Designing a minibinder for a Flavobacteriales SPOR domain-containing protein

How does a small protein grip a surface that is greasy in one spot and charged in the next? This site on a SPOR domain-containing protein from a Flavobacteriales bacterium mixes valines, a methionine and aromatic rings with acids, bases and amides. Covering the nonpolar groups is generally favorable, but each polar group taken out of water needs a new partner.

The target sequence: MTLRRLVFAATCAIVAVAAQAQQPITSAFVVGEEKGGGILLSEVIAVDAELSNDAVLARFGKLPASVPTQRWQVVRHTNEADARKARAEMDAKYRASGRTVQELK

The starting minibinder, 73 residues long: QESFDLSDDTQSAYVDADKKRFYAFDGKTGEYYRYENGRFRPVELSEKEKKFFKKYASEMSPDFILNIAAALA

Nothing here is measured in a lab: structures and outcomes alike are computed. Each round makes substitutions in the current lead, the best design so far, and is judged against it. Residues belong to the binder unless marked as the target's.

1. Does predicted binding rise after F64W, N67M and A71V? No, it falls, and the starting design stays. In helix 2, W64 reaches target V31, G32 and I39 but leaves target W72, while V71 adds contact with target K93. M67 lies against target Y94 and R99, giving up the asparagine's hydrogen bonds to target E33 and Y94. The added bulk may not repay those bonds, though no single substitution can be blamed.

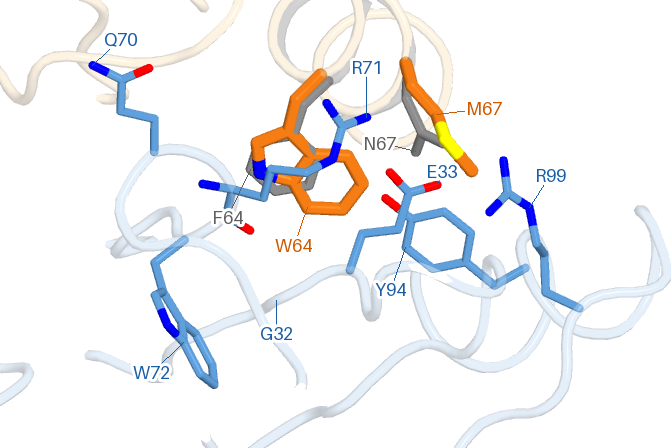
F64W and N67M, with old side chains gray, new ones orange, and target residues including E33, R71, W72 and Y94 blue. These views use one predicted model apiece and draw its polar contacts as dashes; some don't hold up in repeat predictions, and the text doesn't count them.

2. Is the interaction likely to be reinforced by N67R? No, it is predicted to be badly undermined. N67 hydrogen-bonds to target E33 and Y94, whereas the arginine variant cannot be placed reliably on the target. Arginine could in principle pair with that glutamate, so the contacts leave this result unexplained.

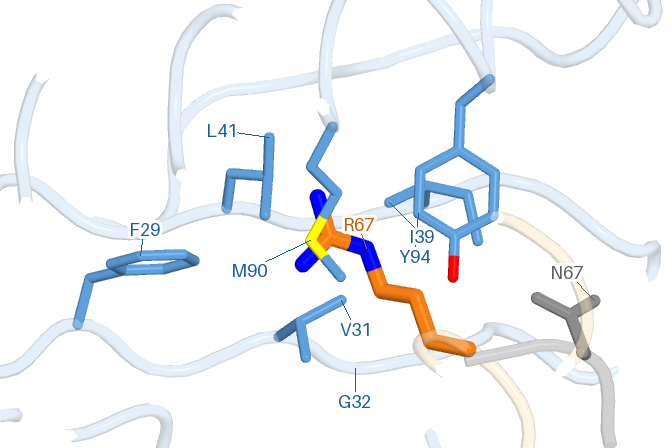
N67R laid onto the earlier pose, with target V31, I39, M90 and Y94.

3. Would K55Y be a gain or a loss for binding? A predicted loss. K55, in helix 1, rests against target E50 and forms a salt bridge with it. Tyrosine keeps the contact and hydrogen-bonds to that residue's backbone, but has no charge to offer. The ion pair appears to be worth more than its replacement.

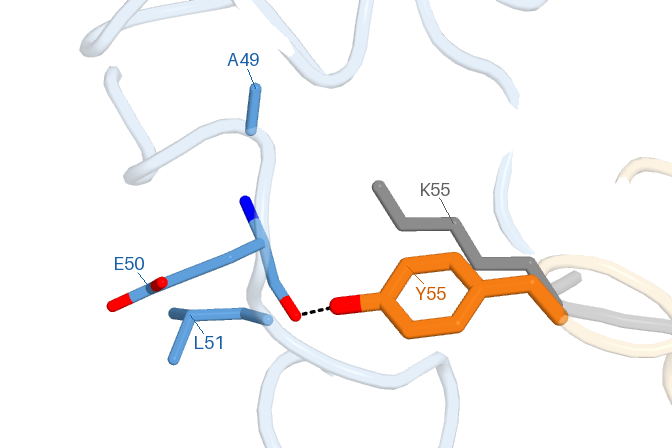
K55Y, with the old binder laid onto the new pose, beside target A49, E50 and L51.

4. Is the S58D variant better, worse or tied? Far worse, by prediction. The loop serine hydrogen-bonds to target N53, and with aspartate no dependable complex emerges. A carboxylate cannot donate a hydrogen bond as a hydroxyl can, and it may also be repelled by target D54.

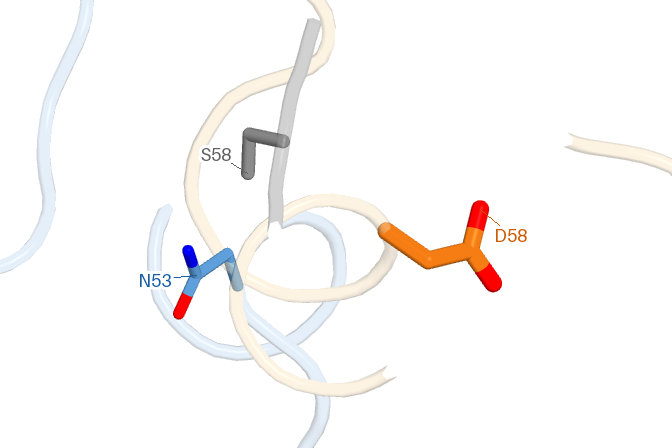
S58D laid onto the earlier pose, beside target N53.

5. Does binding rise with S12P, D18S and L72F? No, it is predicted to fall steeply. In the current lead, S12 hydrogen-bonds to target Q73, D18 hydrogen-bonds to target H77 and T78, and L72 sits on target V75 and M90. The variant's placement is too uncertain to read. Proline might distort strand 1, or phenylalanine might crowd the leucine's patch, but their effects are not separated.

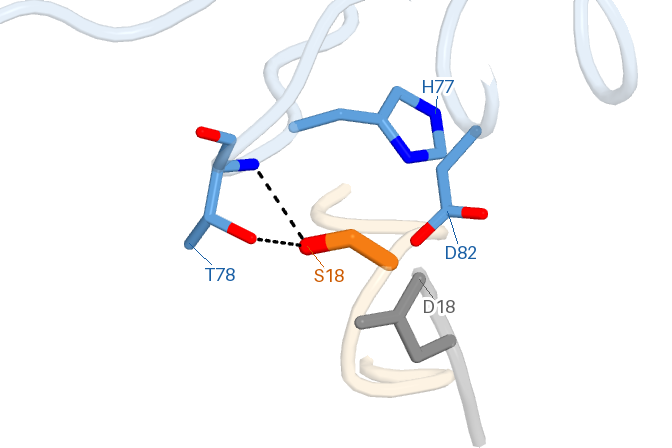
D18S with target H77, T78 and D82.

6. Are K48E, M60S and S61D likely to reinforce the interaction? Yes, greatly in the prediction, and this variant becomes the current lead. In the loop before helix 2, D61 keeps the serine's backbone hydrogen bond with target Q70 and adds a salt bridge to target R71. S60 only grazes target Q73, where methionine packed, and position 48 has no lasting contact before or after. Elsewhere, A17 gains a backbone bond with target R76. The new charge pair is a plausible cause, but the three substitutions share the credit.

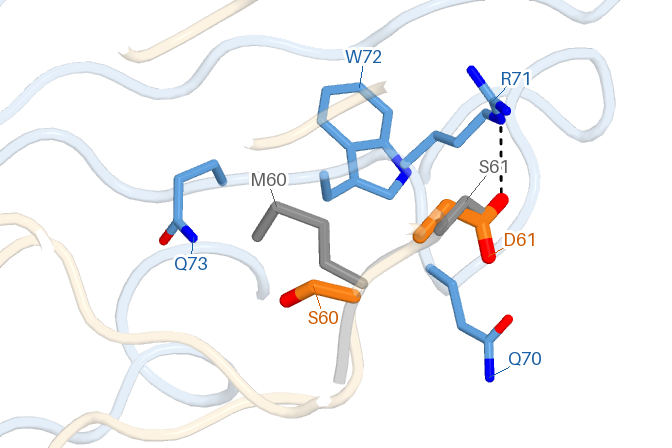
S61D and M60S with target Q70, R71, W72 and Q73.

7. Would D18S, N67R and A73Q bring a gain or a loss? A large predicted loss. S18 gives up the aspartate's hydrogen bonds to target H77 and T78. R67 trades a hydrogen bond to target Y94 for a salt bridge to target E33, close to the positive target R71 and R99, and D63 loses its bridge to target R71. Q73 keeps the alanine's backbone bond to target K93. These mixed changes point to no single cause.

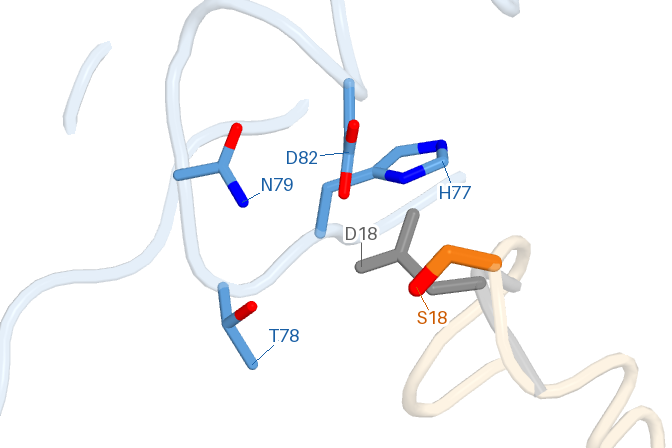
D18S beside target H77, T78, N79 and D82.

8. Is a variant with D18E, Y56E and L72Y better, worse or tied? Far worse in the computation, with no trustworthy bound arrangement. D18E lengthens an acid already near target D82. Y56E puts a charge in place of a ring lying against target A49 and R76, and L72Y brings a larger, more polar group to the position facing target V75 and M90. Any of these could hurt.

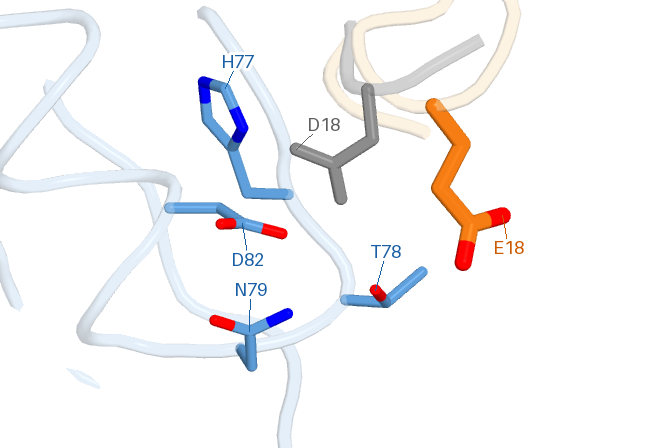
D18E laid onto the earlier pose, with target H77, T78 and D82.

9. Does predicted binding rise after D18S, F52Q and N67R? Yes, it rises, and all three join the current lead. S18 hydrogen-bonds to target D82, replacing an aspartate that bonded to target H77 and T78 but set acid beside acid. R67 again bridges to target E33, while position 52 makes no steady contact in either form. This design differs from that of round 7 only in having Q52 and keeping A73, so one or both presumably matter, for reasons the contacts do not reveal.

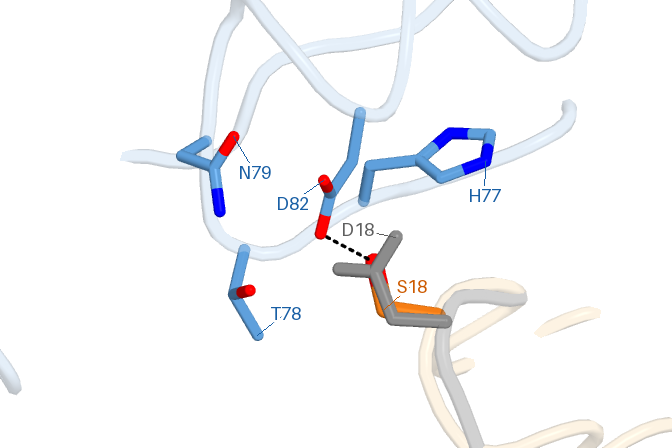
D18S among target H77, T78, N79 and D82.

10. Is the interaction likely to be reinforced by E59P, I68L and A70E? No, it is predicted to be undermined. P59 sits more fully against target Q70 than glutamate does, L68 keeps the isoleucine's contacts with target V31 and M90 while adding target Q73, and E70 newly brushes target K93. K55, however, stops packing against target E50. Extra local contacts evidently do not guarantee improvement.

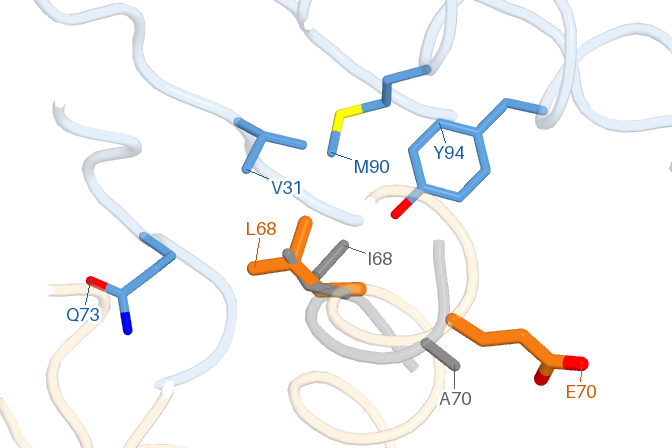
I68L and A70E with target V31, Q73, M90 and Y94.

11. Would A17P, D61S and R67N be a gain or a loss? A large computed loss. The two reversions remove the salt bridges to target R71 and E33, although N67 still hydrogen-bonds to the latter. P17 touches target R76 and H77 but loses the alanine's backbone bond to that arginine, consistent with proline's lack of an amide hydrogen. Any of these lost polar links may contribute.

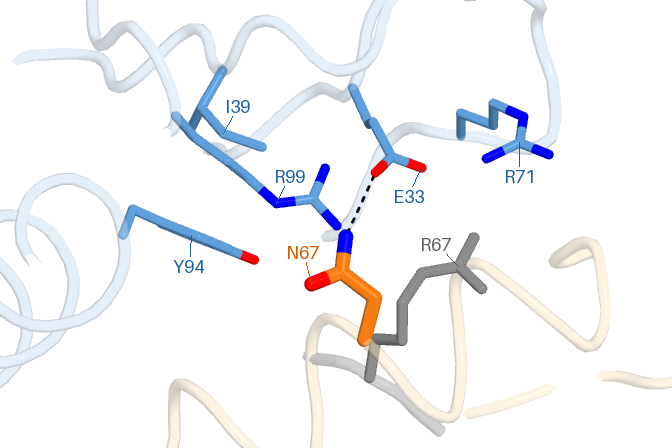
R67N with target E33, R71, Y94 and R99.

12. Does Y56Q come out better, worse or tied? Far worse, as modelled. Y56, in helix 1, nestles against target A49, L51 and R76, and its hydroxyl bonds to the backbone of target A49. With glutamine, no reliable complex forms in the prediction. Since this substitution stands alone, it suggests that a flexible amide cannot supply the ring's broad surface and reach.

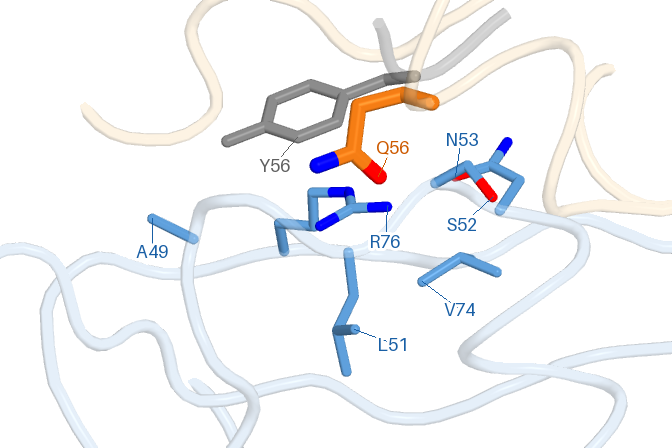
Y56Q laid onto the earlier pose, with target A49, L51, N53 and R76.

13. Does binding rise after D8Q, Y56L and R67W? No, it is expected to fall sharply, and the binder's position becomes uncertain. D8 has no regular target partner. Leucine is nonpolar but lacks the tyrosine's flat ring and the hydroxyl that reaches target A49, and tryptophan cannot make the arginine's salt bridge to target E33. This agrees with round 12 without isolating position 56.

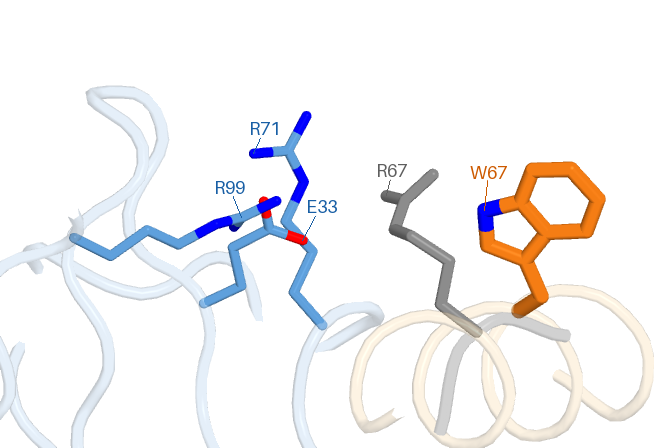
R67W with target E33, R71 and R99.

14. Are E59F, S60F and R67V likely to strengthen the interaction? No, it is predicted to be much weaker. At loop positions that previously just skimmed the target, F59 leans on target Q70 and F60 hardly reaches target Q73. V67 meets target Y94 and R99 but forfeits the bridge to target E33, and S18 loses its bond to target D82. Nonpolar bulk seems a poor exchange for these polar links.

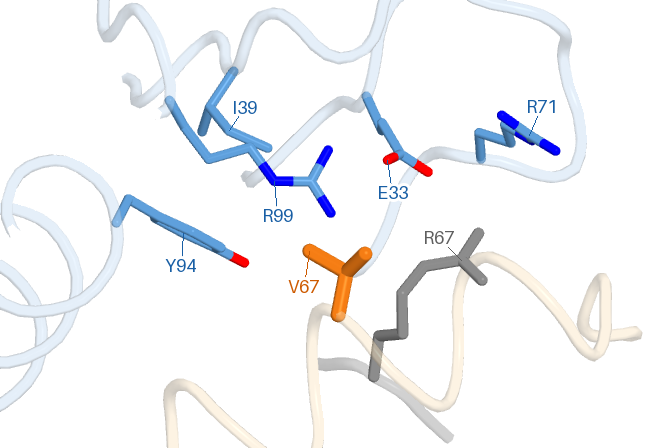
R67V with target E33, R71, Y94 and R99.

15. Would D5E be a gain or a loss for binding? A predicted gain, and it is carried into the current lead. Neither acid at this loop position holds a contact with the target. Elsewhere, D16 now packs against target T78 and hydrogen-bonds to its side chain and backbone. The benefit may therefore be indirect, though the contacts do not show how one extra methylene produces it.

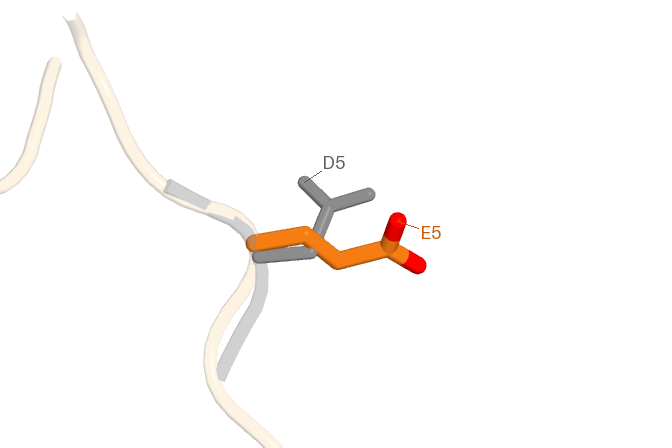
D5E, with no target residue close enough to draw.

16. Is a variant with K19M, F22Y and F64N better, worse or tied? Far worse by prediction, and the binder shifts on the target. F64 spreads across target E33, R71, W72 and Q73. The smaller N64 packs only against target R71, with hydrogen bonds to the backbone of target Q70 and W72. Positions 19 and 22 lose faint contacts with target T78 and Q73, respectively. Losing the ring is a plausible cause, although it is not tested alone.

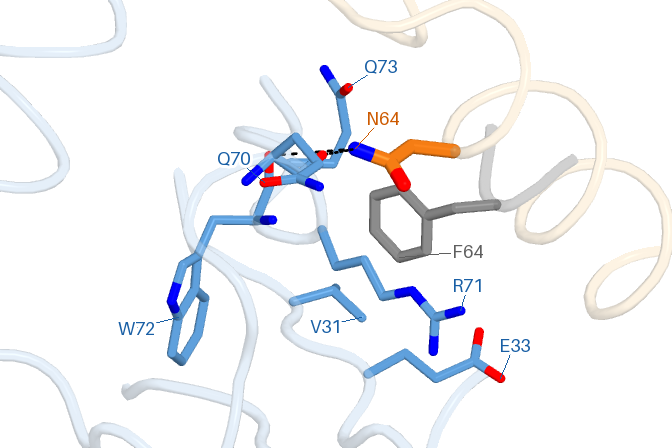
F64N with target E33, Q70, R71, W72 and Q73.

17. Does computed binding rise with S58P, I65F and A73S? No, it falls a long way. P58 still touches target N53 but lacks the serine's hydrogen bond, S73 loses the backbone bond to target K93, and F65 stays as marginal to target Q73 as isoleucine. D16 also loses its bonds to target T78. Together with round 4, this suggests a role for the S58 hydroxyl.

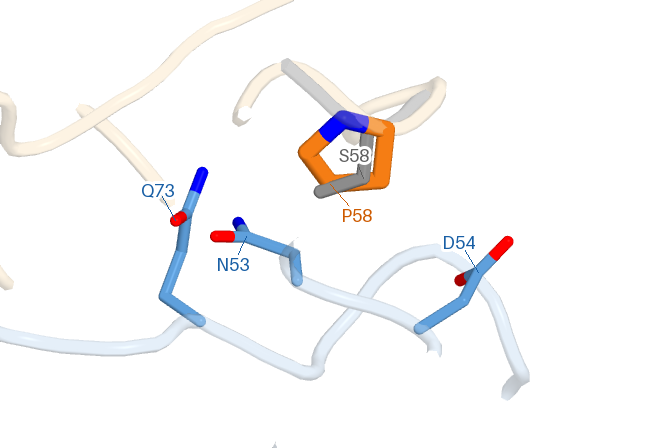
S58P with target N53, D54 and Q73.

18. Is the interaction likely to be reinforced by S18M, A70Y and A71F? No, it is predicted to be severely undermined. M18 abandons the serine's bonds to target T78 and D82, while Y70, like alanine, only brushes target K93. F71 keeps the alanine's packing against target M90 and Y94 and extends it to target K93 and S97. The binder shifts and Y56 leaves target L51, perhaps because helix 2 must accommodate more bulk.

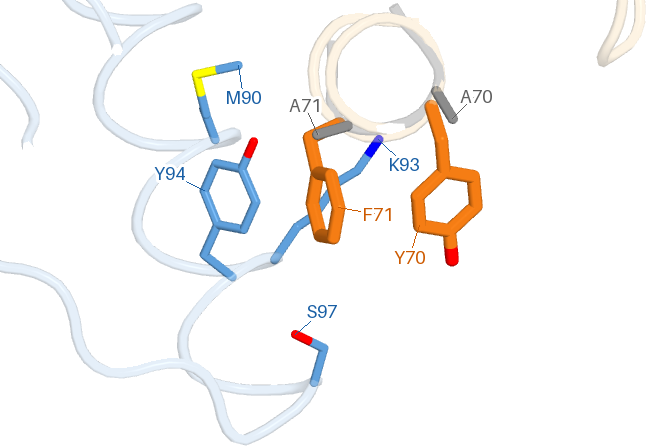
A71F and A70Y with target M90, K93, Y94 and S97.

19. Would Y56Q, S60E and L72K be a gain or a loss? A large predicted loss, with no credible placement on the target. Y56Q does comparable harm alone in round 12, so the other two are hard to judge. S60 lies at the fringe, by target Q70 and Q73, while L72K puts a charge where leucine covers the nonpolar target V75 and M90.

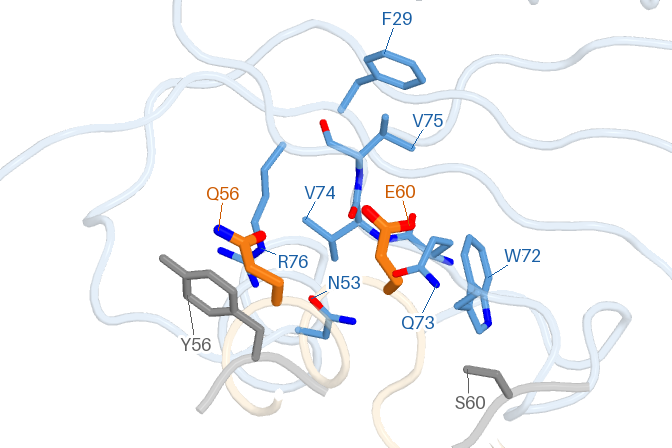
Y56Q and S60E laid onto the earlier pose, with target N53, Q73 and R76.

The best design overall comes from round 15. It carries D5E, D18S, K48E, F52Q, M60S, S61D and N67R, has a confidently modelled interface, and is predicted to bind far better than the start.

Its sequence: QESFELSDDTQSAYVDASKKRFYAFDGKTGEYYRYENGRFRPVELSEEEKKQFKKYASESDPDFILRIAAALA

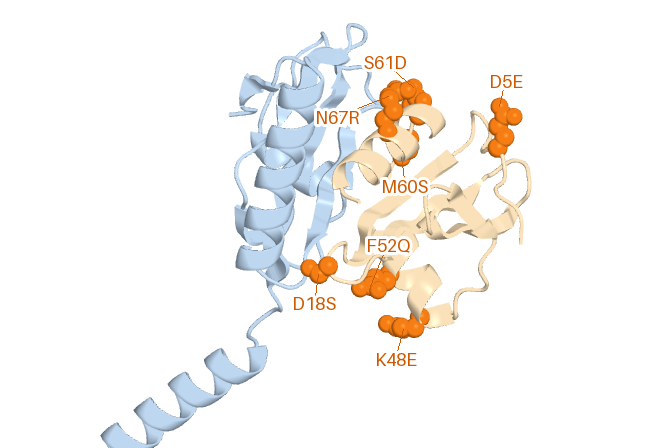
The whole final complex, with the target pale blue, the binder pale orange and side chains that differ from the start as orange spheres.

What does this target want from a binder? The predictions favor tyrosine at 56 against target A49, L51 and R76, lysine at 55 paired with target E50, and serine at 58 bonded to target N53. Single substitutions support each of these, as well as glutamate at 5, away from the interface.

Grouped substitutions suggest an acid at 61 for target R71, a small hydroxyl at 18 for target T78 and D82, and phenylalanine at 64 across target E33, R71, W72 and Q73. The favored designs also keep aliphatic side chains at 68, 71 and 72 over target V31, V75, M90 and Y94, and alanines at 17 and 73, whose backbones bond to target R76 and K93. Arginine at 67 can pair with target E33, but it fares badly alone in the starting design and, like serine at 18, appears in both improved and much poorer variants.

The predictions argue against replacing Y56, swapping the charge at 55 for a ring, or placing an acid at 58. Less directly, they discourage prolines at hydrogen-bonding positions and added aromatic bulk along helix 2 and the loop before it.